# Substitutions in a minibinder against an Mrr-like domain

The starting design is a 92-residue minibinder that rests its second and fourth helices against the target, a restriction system protein from Lactobacillaceae containing an Mrr-like N-terminal domain. All structures and binding outcomes here are computed predictions, not laboratory measurements.

Target sequence, possibly a single domain: MFDYTTATRDQKEEFLQDKILICLQATKQPMTNAQIREYLLKHVDELPANVTKLTTSKKGSVYSDFQIRVNMSITSLYKGGLVDHPKRGVTELTQLGKSINLNTGRKHMHKLIVEGWQK

Starting binder: MFDVVAYIEKELKKLKKTPPDDIIEEMRHIYKQADDNVDDADPEEKKELYRLFKQLQKIFKRAQKEAGDDFDDDDGILLDAFEDIMDRLAEA

Predicted complex (target, then binder):
Amino acid sequence: MFDYTTATRDQKEEFLQDKILICLQATKQPMTNAQIREYLLKHVDELPANVTKLTTSKKGSVYSDFQIRVNMSITSLYKGGLVDHPKRGVTELTQLGKSINLNTGRKHMHKLIVEGWQK
Amino acid sequence: MFDVVAYIEKELKKLKKTPPDDIIEEMRHIYKQADDNVDDADPEEKKELYRLFKQLQKIFKRAQKEAGDDFDDDDGILLDAFEDIMDRLAEA
């Protein structure tokens, strides 16, 4: 069982990359960032009840770490060629993203993401 | 070996010639690279990165002002998360 609370930023993002892919494969439609986050909160049991708890910087800025992790996870899927943005703030699967079965293709997907960031 | 200082310096030069909407998009990529690499920077690198991030933050805030209503909630959260990067850089 994945422990999101103690996970590193990279581990959280790898976990969310998987769950976001599943979300888009299940809904089969373009989704906004907010729609994706809502889906994850409803369907991903590994997310703790307080995952949306806000973070305050030393200078008083307030932000949601969960929103950042999701946004960075979507960006990584884009870099790996697994999603496209038909317009800013909207995400949909590419043909490659539709073809991934995480039971057999997880390592391949994450390799594509790493390689995408290197370009 | 990824040289995060050189990367940020290059991005700063590029951003000076970049339209506001493209600045906001590039900040997502910059944040991700910083988020992945700043904890491993040595103290001298962290000091230089802090100086560079102050400049990035000013550029991002200027882009926010110019974008007006086009600056959405996710953009605002990213701008605020730059404070987290700066806190991590100041810990050296």

Binder helix 2 meets the target's charged R9, E13 and R69 and its hydrophobic I68, M72 and W117. Helix 4 runs from target N33 and R37, past I68 and Y63, to K58, while the loop before it reaches target R88. Every substitution is made in the binder, on the best version so far, called the working design.

## K32→Q

Q: Binder K32, in helix 2, forms a salt bridge with target E13 and lies against M72 and W117. Is K32→Q expected to keep, gain or lose binding?

A: It is likely to lose a great deal, and no reliable pose emerges. Glutamine is shorter and neutral, so the salt bridge is probably important.

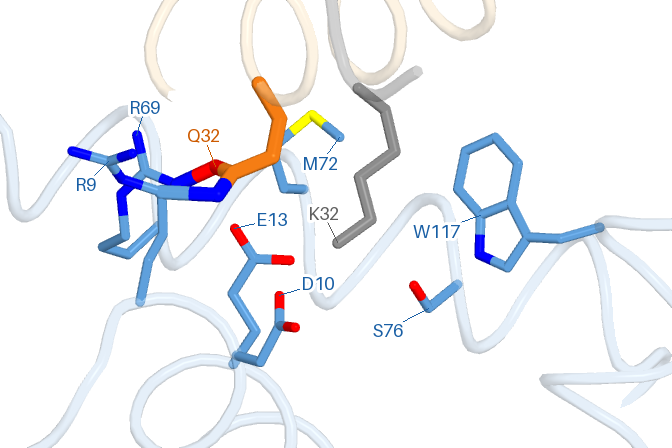
K32→Q, with the old side chain gray, the new one orange, and target residues including E13, M72 and W117 blue. In every panel, a dashed line is a polar contact in that particular model; the text counts only contacts that most of the models share.

## R28→T + E83→H

Q: Binder R28, in helix 2, grazes target N71 and M72, while E83, in helix 4, rests on target K59 and S61. What affinity change is expected from R28→T + E83→H?

A: None to speak of, so neither is kept. T28 contacts target M72 and H83 hydrogen-bonds to target S61, apparently an even trade.

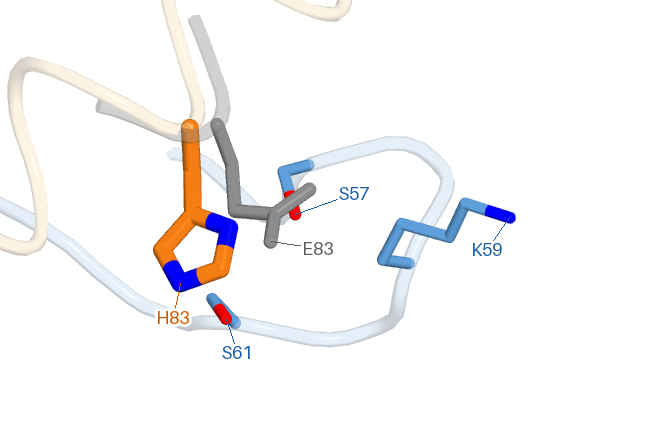
E83→H beside target S57, K59 and S61.

## K32→G + D75→N

Q: Binder K32 pairs with target E13, and D75, in helix 4, with target R88. Does K32→G + D75→N help or harm binding?

A: It harms predicted binding severely, leaving the binder's placement uncertain. Both substitutions remove a salt-bridging charge, and glycine may also loosen the helix.

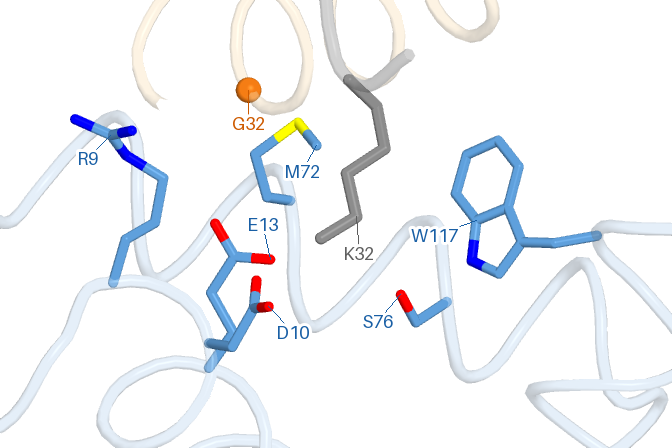
K32→G near target E13, M72 and W117.

## I77→A + A81→V

Q: In helix 4, binder I77 touches target Q67 and I68, and A81 also meets I68. Does I77→A + A81→V give a stronger binder, a weaker one or no change?

A: A weaker one is predicted, without a dependable pose. Alanine may leave a gap, or branched valine may crowd a tight spot.

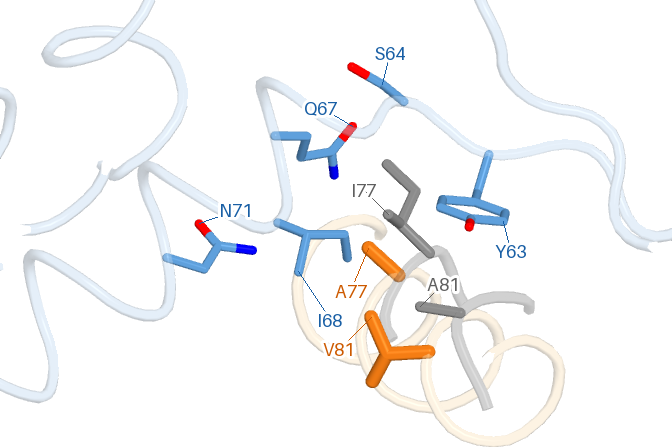
I77→A + A81→V near target Q67 and I68.

## H29→V + K32→Y

Q: Binder H29 and K32 both lean on target W117 from helix 2. Would H29→V + K32→Y hurt binding?

A: Yes, it is predicted to hurt, and the binder cannot be placed with confidence. Tyrosine offers packing surface but no positive charge for target E13, which may explain the loss.

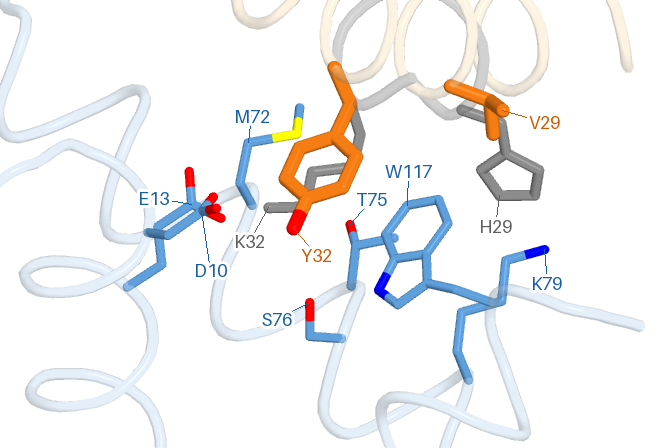
H29→V + K32→Y near target E13, M72 and W117.

## I77→L + E83→A

Q: Binder I77 sits against target Q67 and I68, and E83 against target K59 and S61. What happens to binding with I77→L + E83→A?

A: It is predicted to go down, with no clear pose. Leucine's different shape or the loss of glutamate's reach could be responsible.

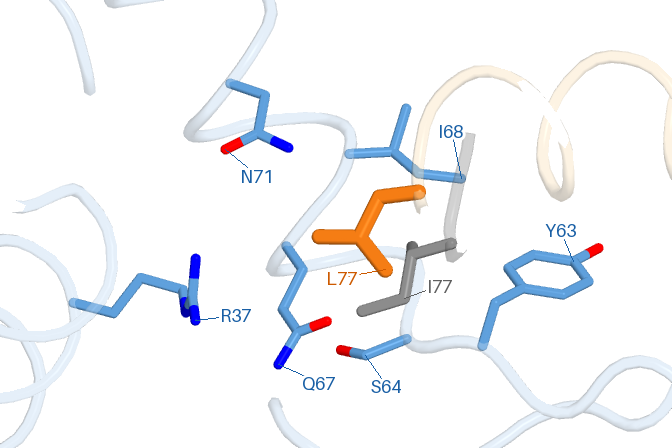
I77→L beside target Q67, I68 and N71.

## H29→D + K32→R

Q: Binder H29 touches target W117, and K32 spans target E13, M72 and W117. Should H29→D + K32→R keep, gain or lose binding?

A: It is expected to gain, and this becomes the working design. D29 forms a salt bridge with target K79, while R32 retains lysine's contacts despite nearing the positive target R9. Binder D36 also pairs with that R9. The added charge pairs plausibly help, though neither substitution can be credited alone.

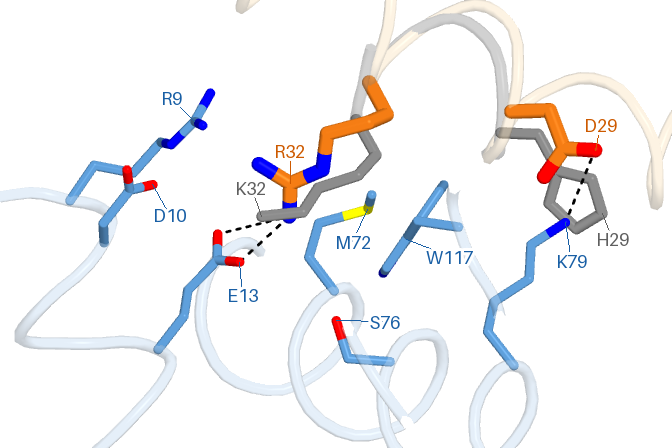
H29→D + K32→R among target R9, E13, M72, K79 and W117.

## R32→T + D87→N

Q: Binder R32 now engages target E13, M72 and W117, while D87, in helix 4, brushes target S57. How is affinity expected to change with R32→T + D87→N?

A: A large decrease is predicted, and the pose is unreliable. Short, neutral threonine probably replaces neither arginine's salt bridge nor its packing.

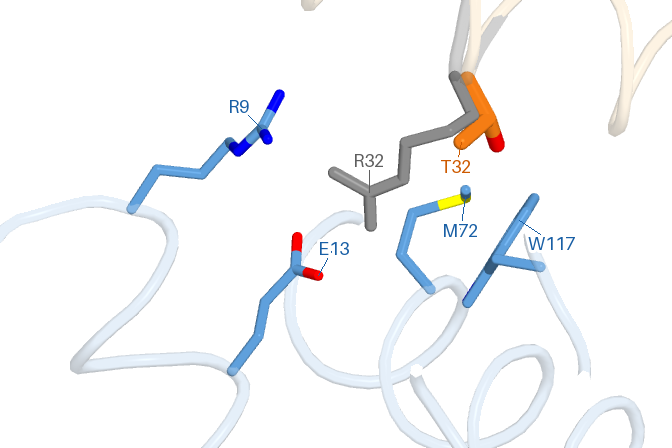
R32→T, overlaid on the earlier design's pose, with target R9, E13, M72 and W117.

## D29→W + D84→M

Q: Binder D29 pairs with target K79, and D84, in helix 4, hydrogen-bonds to target Y63. Does D29→W + D84→M help or harm?

A: It harms modelled binding. W29 lies on target W117 and M84 on target S57 and Y63, but the K79 salt bridge disappears and binder R32 loses touch with W117. The new packing seems not to repay those losses.

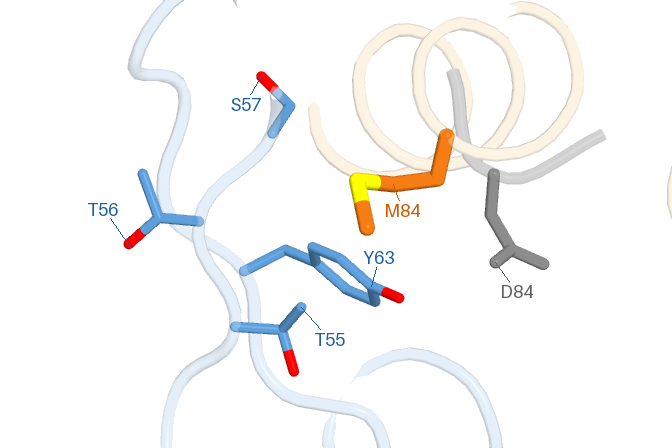
D84→M beside target S57 and Y63.

## D73→E + D84→A

Q: Binder D73, early in helix 4, has no lasting target contact, while D84 rests on and hydrogen-bonds to target Y63. Is D73→E + D84→A stronger, weaker or unchanged?

A: Stronger, by prediction, and both are carried forward. E73 takes over the salt bridge to target R37 from binder D74, which now hydrogen-bonds to target N71. A84 still touches target Y63. Glutamate's extra length may help, and the old hydrogen bond to Y63 appears dispensable.

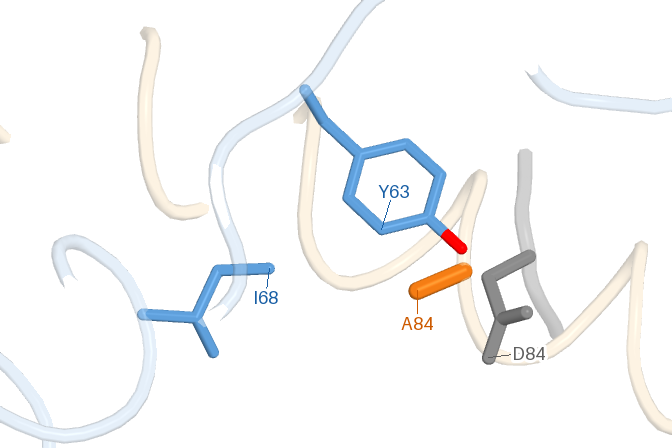
D84→A near target Y63 and I68.

## F71→M + D74→F

Q: Binder loop residue F71 skims target R88, and D74 hydrogen-bonds to target N33 and N71. Would F71→M + D74→F hurt?

A: No real effect is predicted, and the working design stands. M71 makes no consistent contact, and F74 lies against target R88. That arginine trades salt bridges with binder D72 and D75 for one with D21, so gains and losses may cancel.

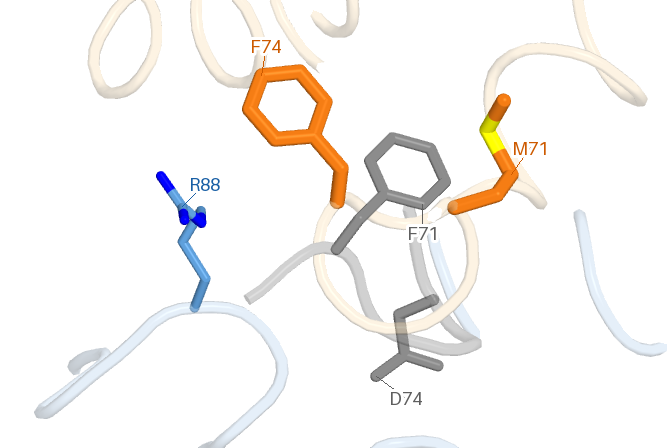
F71→M + D74→F near target R88, with the old binder overlaid on the new pose.

## R32→K + D87→S

Q: Binder R32 contacts target E13, M72 and W117, while D87 now touches target S57 and hydrogen-bonds to the K58 backbone. What happens with R32→K + D87→S?

A: Predicted binding falls. K32 keeps those three partners, but S87 only grazes target S57 and K58. Target R9 also switches from binder D36 to D39. Either that rearrangement or the lost backbone bond could matter.

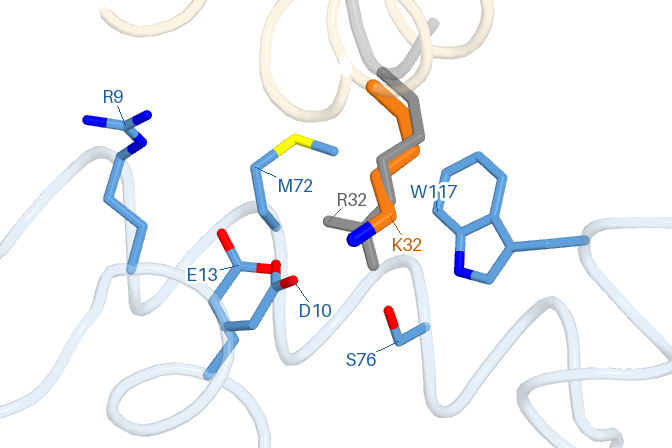
R32→K among target R9, E13, M72 and W117.

## D29→F + E91→D

Q: Binder D29 pairs with target K79, and E91, at the end of helix 4, scarcely reaches target K58. Is D29→F + E91→D expected to keep, gain or lose binding?

A: It is likely to lose binding. F29 meets target W117 and D91 pairs with target K58. As with tryptophan, an aromatic ring at binder position 29 seems a poor exchange for the K79 salt bridge.

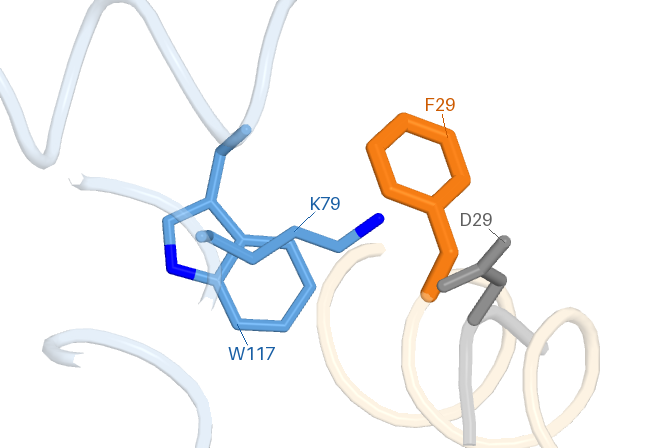
D29→F beside target K79 and W117.

## D35→E + D74→E

Q: Binder D35, in helix 2, bridges target R9 and R69, and D74 bonds to target N33 and N71. What affinity change is expected from D35→E + D74→E?

A: Essentially none, and neither is kept. E35 preserves both salt bridges and E74 gains one with target R37, while binder Y31 loses its hydrogen bond to target R69. Both sites appear to accommodate a longer acid.

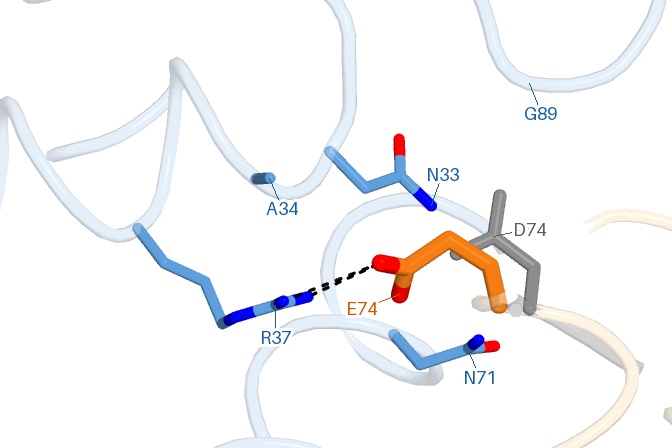
D74→E near target N33, R37 and N71.

## R32→S + D74→E

Q: Binder R32 holds target E13, M72 and W117, and D74 meets target N33 and N71. Does R32→S + D74→E help or harm?

A: It greatly harms predicted binding, and no trustworthy pose remains. Since D74→E is tolerated alongside D35→E, losing the long, positive arginine is the likelier cause.

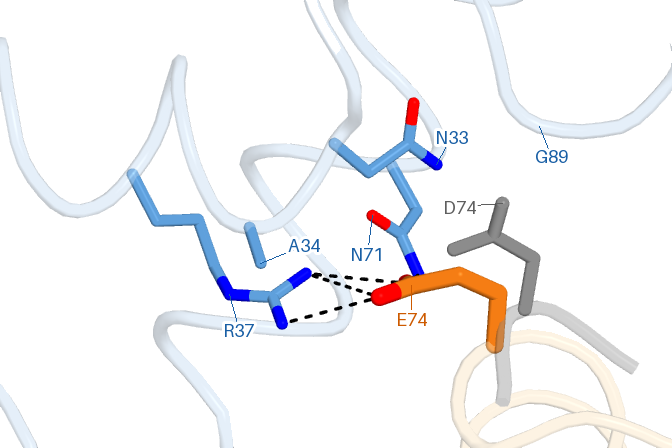
D74→E with target N33, A34, R37 and N71.

## D80→A

Q: Binder D80, midway along helix 4, lies against target Y63. Does D80→A make the binder stronger, weaker or no different?

A: Much stronger, by prediction, and it is kept. A80 still contacts target Y63, while binder E83 gains hydrogen bonds to target S61 and contact with K59. Alanine favors helices and avoids burying a charge against the ring, which may let helix 4 settle better.

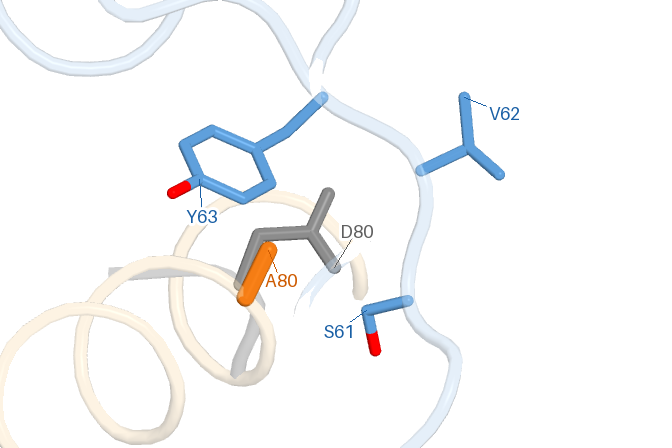
D80→A beside target S61, V62 and Y63.

## The resulting design

The best design overall carries H29→D + K32→R + D73→E + D80→A + D84→A and is predicted to bind far better than the start, with a confidently modelled interface.

Final binder: MFDVVAYIEKELKKLKKTPPDDIIEEMRDIYRQADDNVDDADPEEKKELYRLFKQLQKIFKRAQKEAGDDFDEDDGILLAAFEAIMDRLAEA

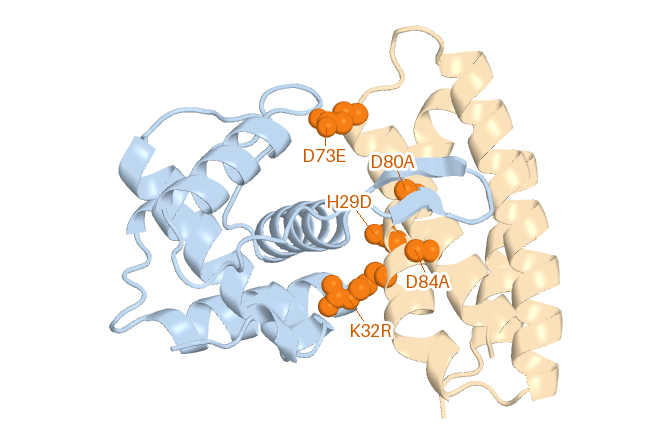
The final complex, with the target pale blue, the binder pale orange and the substituted side chains as orange spheres.

## What this target wants

On binder helix 2, the predictions favor a long, positive side chain at position 32, pairing with target E13 and lying across M72 and W117. Every design with a neutral residue there fares worse. Around it, acids at 29, 35 and 36 meet target K79, R69 and R9, while binder Y31 covers target I68 and M72.

On helix 4, they favor alanine facing target Y63, most clearly at 80 and probably at 84, with binder I77 and A81 retained against target I68. Acids flank this patch: binder positions 72 to 75 engage target R88, R37, N33 and N71, while 83 and 87 hydrogen-bond along target S57 to S61.

Above all, the predictions argue against removing the positive charge at binder 32 or keeping aspartate at 80. Aromatics at 29, methionine at 84, and changes at 77, 81 or 87 also look unfavorable, though that evidence comes only from paired substitutions.